Scientist: The target is a Sel1 repeat family protein from Reyranella soli, possibly a single domain of it: MGADRGDPACQSMLGLLYFRGQGVPQDYVLAHKWLNLAASAAEPDAVGWRDQIASMMTSQQIAEAQRLARDWKPK

The starting design is an 87-residue minibinder: SREIEKVKKEIRRTARELLKIFEKSFKLQKKYARKAAEIKKSGEGSEEKLAKLFRKFEKEDKKIDKKFEEPVKKWYELEEELEKLEQ

Structure prediction before any mutation:
């Protein structure tokens, strides 16, 4: 749901749900995207979680996640 | 509307509750990663020790997984309710 994707805590949560595959298929690219957005909004711990997830990704996956975060627009 | 803002507030509360559980999950992973590195550094009999360590990690991780169940369900229910209200 897009309504709370602008809230940094909700962005961290969505990223972590994708990281574990909780209710959605596991997807590290989307996890990184949402944690990167939360980190840019200064959400606590989001940088650390993003970087930990990035250590499990290829450079191509990280570049795609960064592109998705850059292109994201709040509703 | 006042109903929409109430649901958004509850979504944020639920997100912060879940973030605390994720913090515990990451701390557990770091703890066991350090223990695994120590066993690998020793070298001797490490395969059996690593297997025992992994089983112990799995038991603790399952307890954390159970903590996610109710709040994750609540999160998705609240997101669905918000979607209906915003139609």
């Amino acid at each position: 749901m897009g309504a709370d994707r602008g809230d940094p805590a909700c962005q961290s949560m969505l990223g972590l749900l994708y990281f574990r595959g909780q209710g959605v298929p596991q997807d590290y690219v989307l996890a990184h995207k949402w944690l990167n957005l939360a980190a840019s909004a200064a959400e606590p711990d989001a940088v650390g979680w993003r970087d930990q997830i990035a250590s499990m990704m290829t450079s191509q996956q990280i570049a795609e996640a960064q592109r998705l975060a850059r292109d994201w627009k709040p509703k | 509307s006042r109903e929409i803002e109430k649901v958004k507030k509850e979504i944020r509360r639920t997100a912060r509750e879940l973030l605390k559980i994720f913090e515990k999950s990451f701390k557990l992973q770091k703890k066991y990663a350090r223990k695994a590195a120590e066993i690998k550094k020793s070298g001797e009999g490490s395969e059996e020790k690593l297997a025992k360590l992994f089983r112990k990690f799995e038991k603790e991780d399952k307890k954390i997984d159970k903590k996610f169940e109710e709040p994750v369900k609540k999160w998705y229910e609240l997101e669905e309710e918000l979607e209906k209200l915003e139609q």

How does it sit?

Colleague: Its first helix lays Ala15, Leu18, Leu19, Phe22 and Phe26 along a largely nonpolar target surface that includes Met13, Leu16 and Trp49. Its second helix reaches target Met1, Cys10, Arg20 and Gln22, among others. All structures and binding effects here are computed from modelled interfaces, not measured.

Scientist: In the first trial, does p.Lys8Glu do anything to binding at all? Binder Lys8 has no stable partner on the target.

Colleague: Not really, it's predicted to be neutral. Glutamate finds no partner either, which may explain why reversing the charge matters so little. The starting design remains the parent sequence, on which the next trial builds.

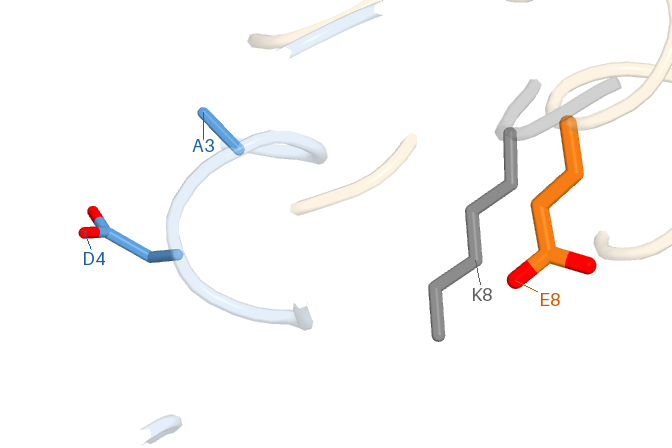
The p.Lys8Glu site with target Ala3 and Asp4, showing the old side chain in gray, the new in orange and target residues in blue. Each close-up shows one of several predicted models, with close polar atoms joined by dashes; the text follows the consensus of the predictions, so the two can differ.

Scientist: Binder Phe26 rests against target Leu16, Phe19, Trp49 and Gln52. Imagine a version differing only by p.Phe26Met. How would its affinity compare?

Colleague: Its predicted affinity is far higher. Methionine keeps those partners, reaches target Ile53 and adds a backbone hydrogen bond with Gln52. A flexible, unbranched chain probably fits this hydrophobic pocket better than a rigid ring. This becomes the parent sequence.

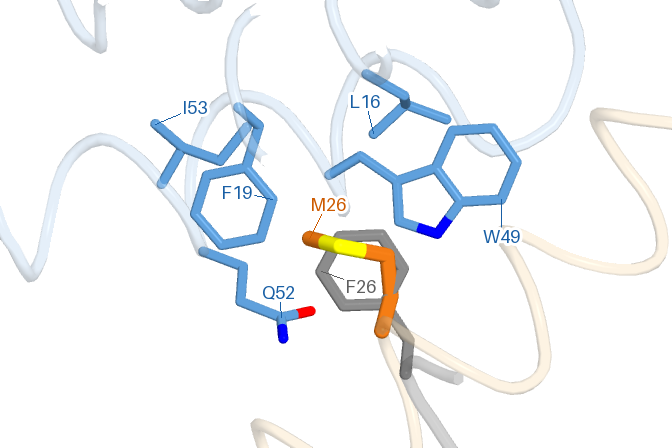
The p.Phe26Met site with target Leu16, Phe19, Trp49, Gln52 and Ile53.

Scientist: Does p.Ala15Leu/p.Phe22Met/p.Glu86Gln strengthen binding? Binder Ala15 touches target Met13, Phe22 lies against target Leu16, Leu17 and Arg20, and Glu86 grazes target Arg5.

Colleague: No, predicted binding gets weaker. Leu15 adds target Ala9, Met22 loses target Leu17, and Gln86 stays peripheral. Binder Leu19 also lets go of target Ala9 and Ser12, so the packing may be less snug, though no single substitution can be blamed.

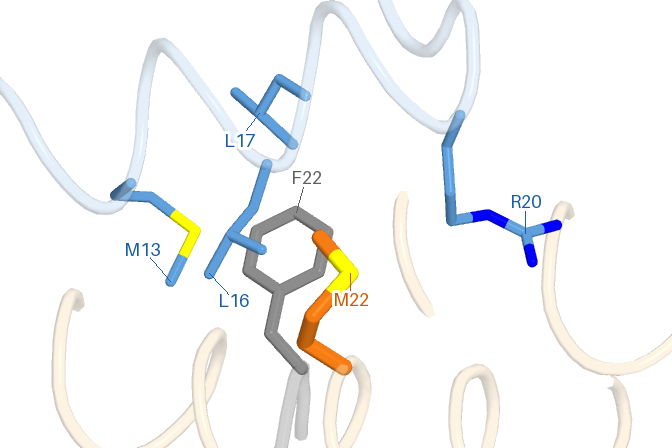
The p.Phe22Met site with target Met13, Leu16, Leu17 and Arg20.

Scientist: Rate p.Lys8Arg/p.Met26His/p.Phe68Leu as positive, negative or null for affinity. Binder Lys8 is near target Arg5, Met26 fills its pocket, and Phe68 leans on target Arg20 and Gln22.

Colleague: Negative, the prediction says. Arg8 touches the like-charged target Arg5, and Leu68 keeps the ring's partners, but His26 retains only target Trp49. Putting a polar ring in that greasy pocket is a plausible cost.

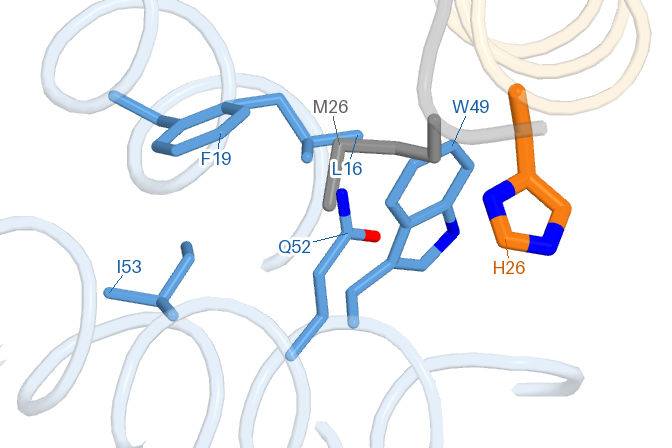
The p.Met26His site with target Leu16, Phe19, Trp49, Gln52 and Ile53.

Scientist: What does p.Met26Phe/p.Asp65Gln/p.Phe68Tyr do to binding? Binder Met26 and Phe68 sit as before, and Asp65 forms a salt bridge with target Arg20.

Colleague: It weakens predicted binding. Phe26 misses target Phe19 and Ile53, and Tyr68 misses target Gln22. Target Arg20 loses its salt bridges to both binder position 65 and Asp61. Poorer packing and lost charge pairing could each contribute.

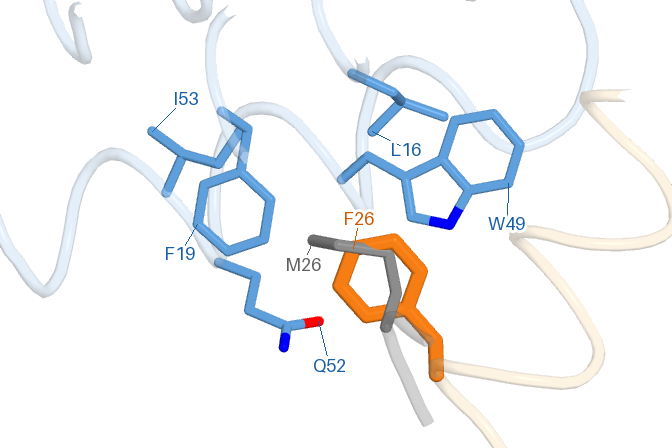
The p.Met26Phe site with target Leu16, Phe19, Trp49, Gln52 and Ile53.

Scientist: Does p.Leu19Val/p.Phe22Arg/p.Glu23Gly affect binding at all? Binder Leu19 meets target Ala9, Ser12, Met13 and Trp49, Phe22 covers target Leu16, Leu17 and Arg20, and Glu23 touches target Trp49.

Colleague: Yes, it's predicted to weaken it. The shorter Val19 loses target Ala9, and Gly23 hardly reaches target Trp49. Arg22 hydrogen-bonds to target Gln22 but brings positive charge beside target Arg20, which loses its hydrogen bond from binder Ser25. Repulsion and thinner packing are plausible causes.

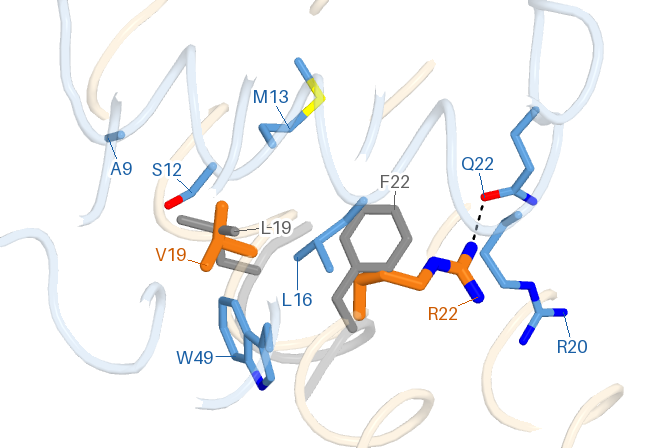
The p.Leu19Val/p.Phe22Arg sites with target Ala9, Ser12, Met13, Leu16, Arg20, Gln22 and Trp49.

Scientist: Imagine the parent sequence with p.Phe22Ile/p.Met26Trp/p.Leu82Gln. Binder Phe22 and Met26 share target Leu16, while Leu82 skims target Arg5. How would affinity compare?

Colleague: It's predicted to be far lower. The binder cannot be placed reliably, so there are no contacts to explain the result. Tryptophan may be too bulky for the pocket, but that is conjecture.

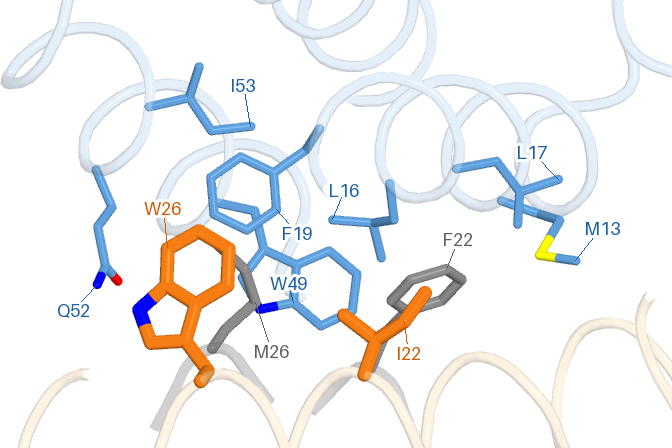
The p.Phe22Ile/p.Met26Trp sites with target Met13, Leu16, Leu17, Phe19 and Trp49.

Scientist: Does p.Arg2Ser/p.Lys8Arg/p.Met26Phe strengthen binding? Binder Arg2 has no lasting contact, Lys8 lies near target Arg5, and Met26 reaches through to target Ile53.

Colleague: No, modelled binding gets much weaker. Ser2 stays unengaged, and Arg8 still faces a like charge. Phe26 gives up target Ile53 and the backbone hydrogen bond with Gln52. That reversal is the likeliest cause, since the opposite substitution alone helps so much.

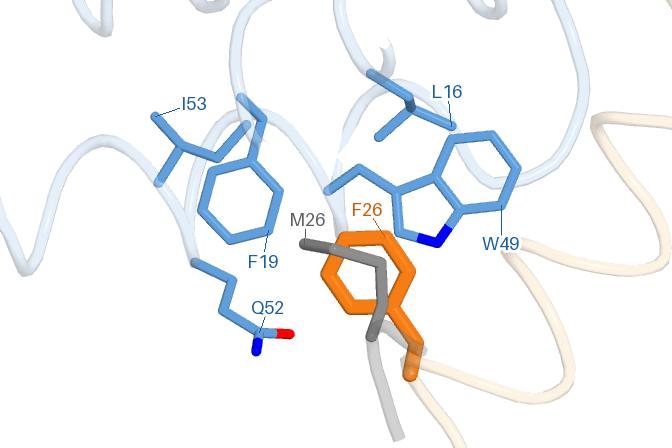
The p.Met26Phe site with target Leu16, Phe19, Trp49, Gln52 and Ile53.

Scientist: How would you rate p.Leu19Met/p.Ser25Val/p.Phe68Trp? Binder Leu19 sits by target Met13 and Trp49, Ser25 hydrogen-bonds to target Arg20, and Phe68 rests on that arginine and target Gln22.

Colleague: Strongly negative for predicted affinity. Met19 trades target Met13 for Leu16, which binder Met26 loses. Val25 has no hydroxyl for the hydrogen bond, and Trp68 gains no partners. The missing bond and rearranged packing may both matter.

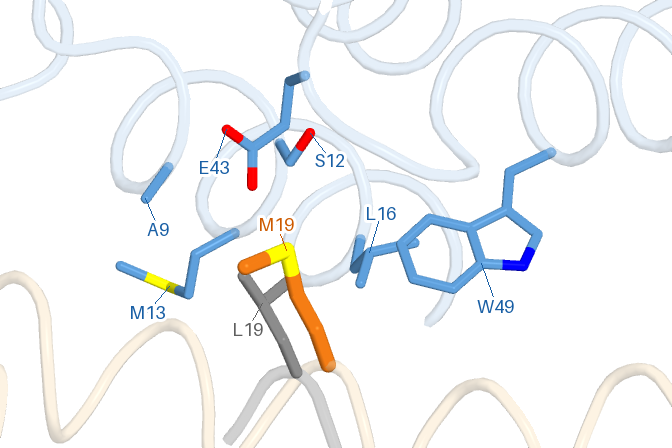
The p.Leu19Met site with target Ala9, Ser12, Met13, Leu16, Glu43 and Trp49.

Scientist: What does p.Ala15Leu/p.Phe22Met/p.Phe68Leu do to binding? Binder Ala15 touches target Met13, Phe22 covers target Leu16, Leu17 and Arg20, and Phe68 meets target Arg20 and Gln22.

Colleague: It strengthens predicted binding, and all three substitutions join the parent sequence. Leu15 spans target Ala9, Cys10 and Met13, Met22 adds target Met13 without losing partners, and Leu68 preserves its contacts. Binder Asp61 and Ile64 make new contacts with target Arg20.

The same Leu15 and Met22 fare worse alongside Phe68 and Gln86, so the smaller Leu68 may let them settle. Leu68 also appears in the weaker-ranked His26 design, so it guarantees no gain.

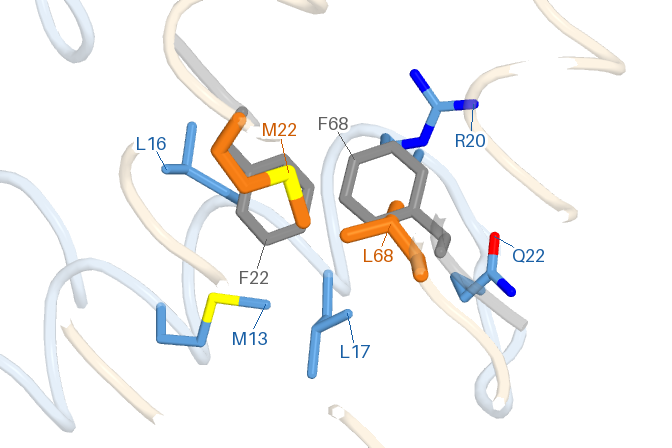
The p.Phe22Met/p.Phe68Leu sites with target Met13, Leu16, Leu17, Arg20 and Gln22.

Scientist: Does p.Glu86His do anything to binding? Binder Glu86 now has no persistent target contact.

Colleague: Not really, the prediction is neutral. Histidine makes none either, probably because this end of the helix lies outside the interface. The parent sequence keeps Glu86.

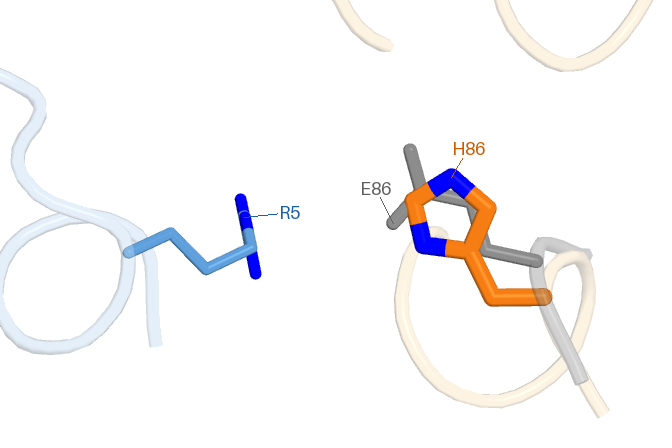
The p.Glu86His site with target Arg5.

Scientist: Picture a version with p.Leu18Tyr/p.Lys30Leu/p.Trp75Phe. Binder Leu18 touches target Met13, Lys30 touches target Gln52, and Trp75 spans target Met1, Cys10, Met13 and Leu17. How does affinity compare?

Colleague: Predicted affinity is roughly unchanged, so the parent sequence stands. The binder shifts, and Tyr18 adds target Leu16 and a hydrogen bond to Gln22. Leu30 disengages, and Phe75 loses target Met1. Gains and losses may cancel.

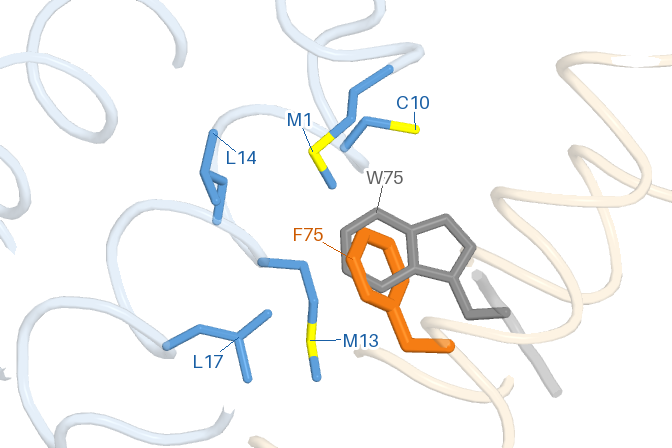
The p.Trp75Phe site with target Met1, Cys10, Met13, Leu14 and Leu17.

Scientist: Does p.Glu23Phe/p.Met26Tyr/p.Glu69Ala strengthen binding? Binder Met26 occupies its pocket, while Glu23 and Glu69 only brush target Trp49 and Gln22, respectively.

Colleague: No, computed binding is far weaker. Phe23 and Ala69 make only marginal contact. Tyr26 loses target Leu16, Phe19 and Ile53 along with the backbone hydrogen bond, again suggesting that rings suit this pocket poorly.

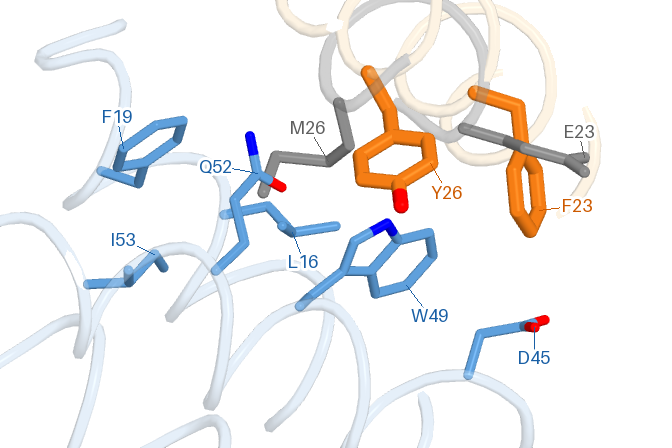
The p.Glu23Phe/p.Met26Tyr sites with target Leu16, Phe19, Asp45, Trp49, Gln52 and Ile53.

Scientist: Rate p.Ser25Asp/p.Leu68Gly/p.Glu79Lys. Binder Ser25 and Leu68 both engage target Arg20. Binder Glu79 touches target Met1, hydrogen-bonds to the Gly2 backbone and forms a salt bridge with Arg5.

Colleague: Strongly negative, by prediction. Asp25 gains a salt bridge with target Arg20, but Gly68 has no side chain to support that arginine, and Lys79 loses all the glutamate's contacts. Those losses probably outweigh the gain, and glycine may also loosen the helix.

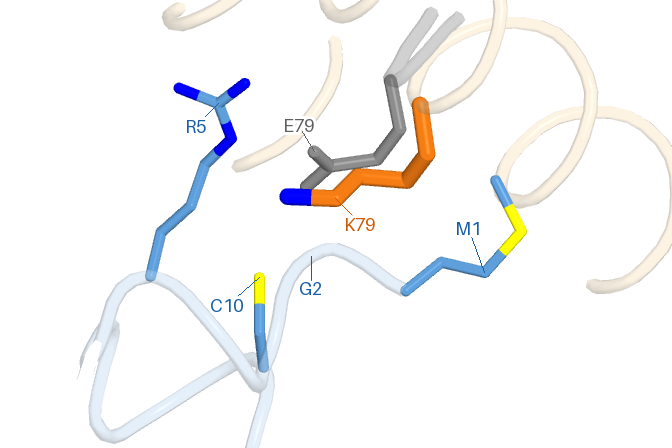
The p.Glu79Lys site with target Met1, Gly2, Arg5 and Cys10.

Scientist: What does p.Leu18Phe/p.Tyr76Phe/p.Glu86Arg do? Binder Leu18 touches target Met13, Tyr76 touches target Met1, and Glu86 is free.

Colleague: It weakens predicted binding. Phe18 adds target Leu16 and Leu17, Phe76 also reaches target Leu17, and Arg86 stays free. However, binder Leu15 loses target Cys10, and binder Leu19 and Met22 lose target Met13. The added contacts seem to come at the expense of the central packing.

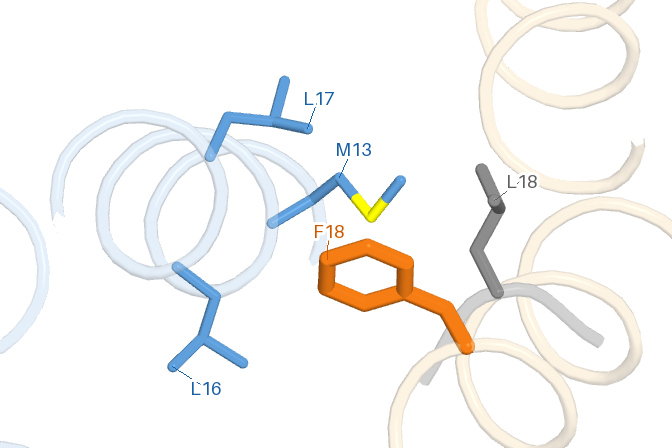
The p.Leu18Phe site with target Met13, Leu16 and Leu17.

Scientist: Does p.Glu86Gln, at that same unengaged binder position, change binding at all?

Colleague: Not really, it's neutral in the model and isn't carried forward. Glutamine merely grazes target Arg5, so the negative charge here appears dispensable.

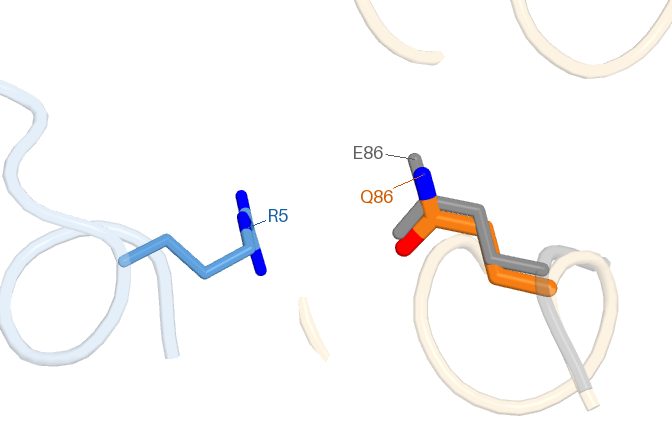
The p.Glu86Gln site with target Arg5.

Scientist: Imagine only p.Glu79Ile, replacing the glutamate that holds target Met1, Gly2 and Arg5. How would affinity compare?

Colleague: Predicted affinity is lower than the parent sequence's. Isoleucine just brushes target Cys10, and the binder shifts, losing some packing against target Cys10 and Met13. A nonpolar side chain can supply neither the salt bridge nor the hydrogen bond, which suggests that glutamate anchors this end.

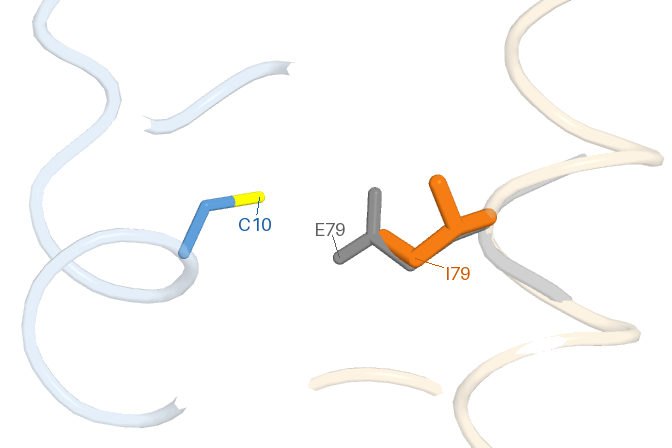
The p.Glu79Ile site with target Cys10, with the old binder superposed on the new pose.

Scientist: Does p.Trp75Phe alone strengthen binding? The binder's tryptophan covers target Met1, Cys10, Met13 and Leu17.

Colleague: No, predicted binding gets weaker. The smaller ring misses target Met1, and binder Leu19 and Met22 slip off target Met13. Tryptophan's breadth probably supports that packing. In the earlier neutral trial containing Phe75, the accompanying substitutions presumably compensate.

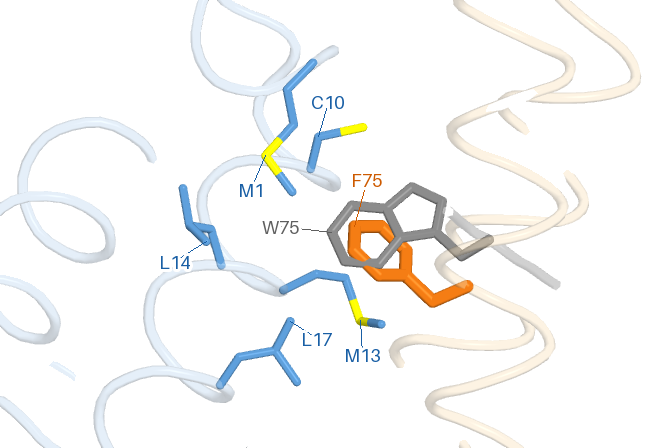
The p.Trp75Phe site with target Met1, Cys10, Met13, Leu14 and Leu17.

Scientist: Rate p.Glu86Asp, which shortens a binder side chain that has no regular partner.

Colleague: Null for predicted affinity, most likely. Aspartate also stays clear of the target, consistent with a tolerant position. The parent sequence is unchanged.

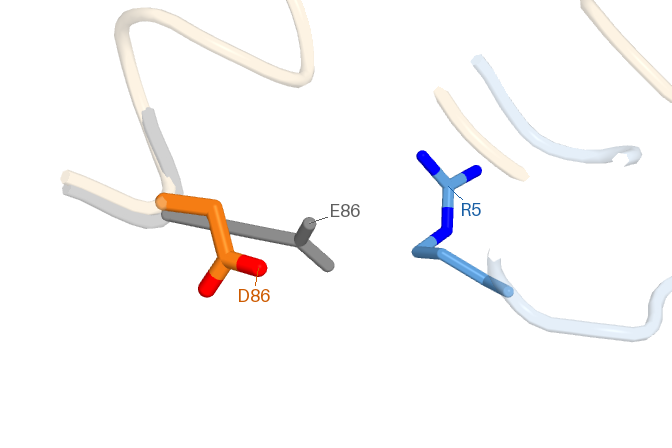
The p.Glu86Asp site with target Arg5.

Scientist: Which design comes out best overall?

Colleague: The one carrying p.Ala15Leu/p.Phe22Met/p.Phe26Met/p.Phe68Leu: SREIEKVKKEIRRTLRELLKIMEKSMKLQKKYARKAAEIKKSGEGSEEKLAKLFRKFEKEDKKIDKKLEEPVKKWYELEEELEKLEQ

It is predicted to bind far better than the starting design, and its interface is modelled with confidence.

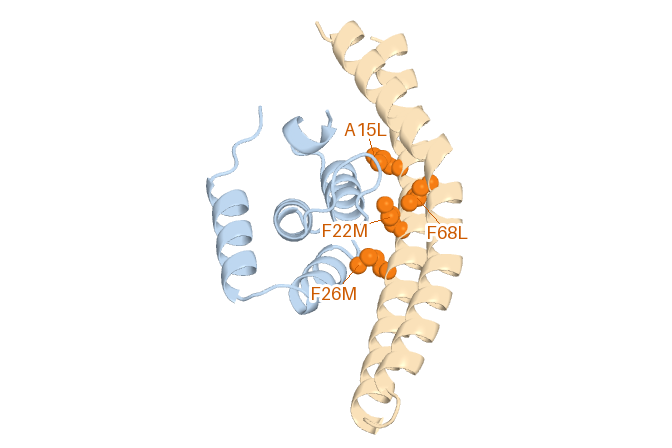
The whole final complex, with the target pale blue, the binder pale orange and side chains that differ from the start as orange spheres.

Scientist: So what does this target want from a binder?

Colleague: The predictions favor a stripe of nonaromatic hydrophobic side chains along the first helix. The clearest case is binder Met26, in the pocket of target Leu16, Phe19, Trp49, Gln52 and Ile53. Binder Leu15, Leu18, Leu19 and Met22 surround target Met13, though Leu15, Met22 and the second helix's Leu68 are supported only as a set.

They also favor a broad ring at binder position 75 and an acid at 79, facing the target's N-terminal residues. Target Arg20 is best served by binder Ser25, Asp61 and Asp65, although no trial isolates these. Binder position 86 is tolerant, and position 8 accepts a charge reversal.

They argue against rings at binder position 26 and against removing the acid at 79. Less certainly, because the evidence comes from combined substitutions, they disfavor positive charge at 22, glycine at 68 and stripping target Arg20 of its polar partners.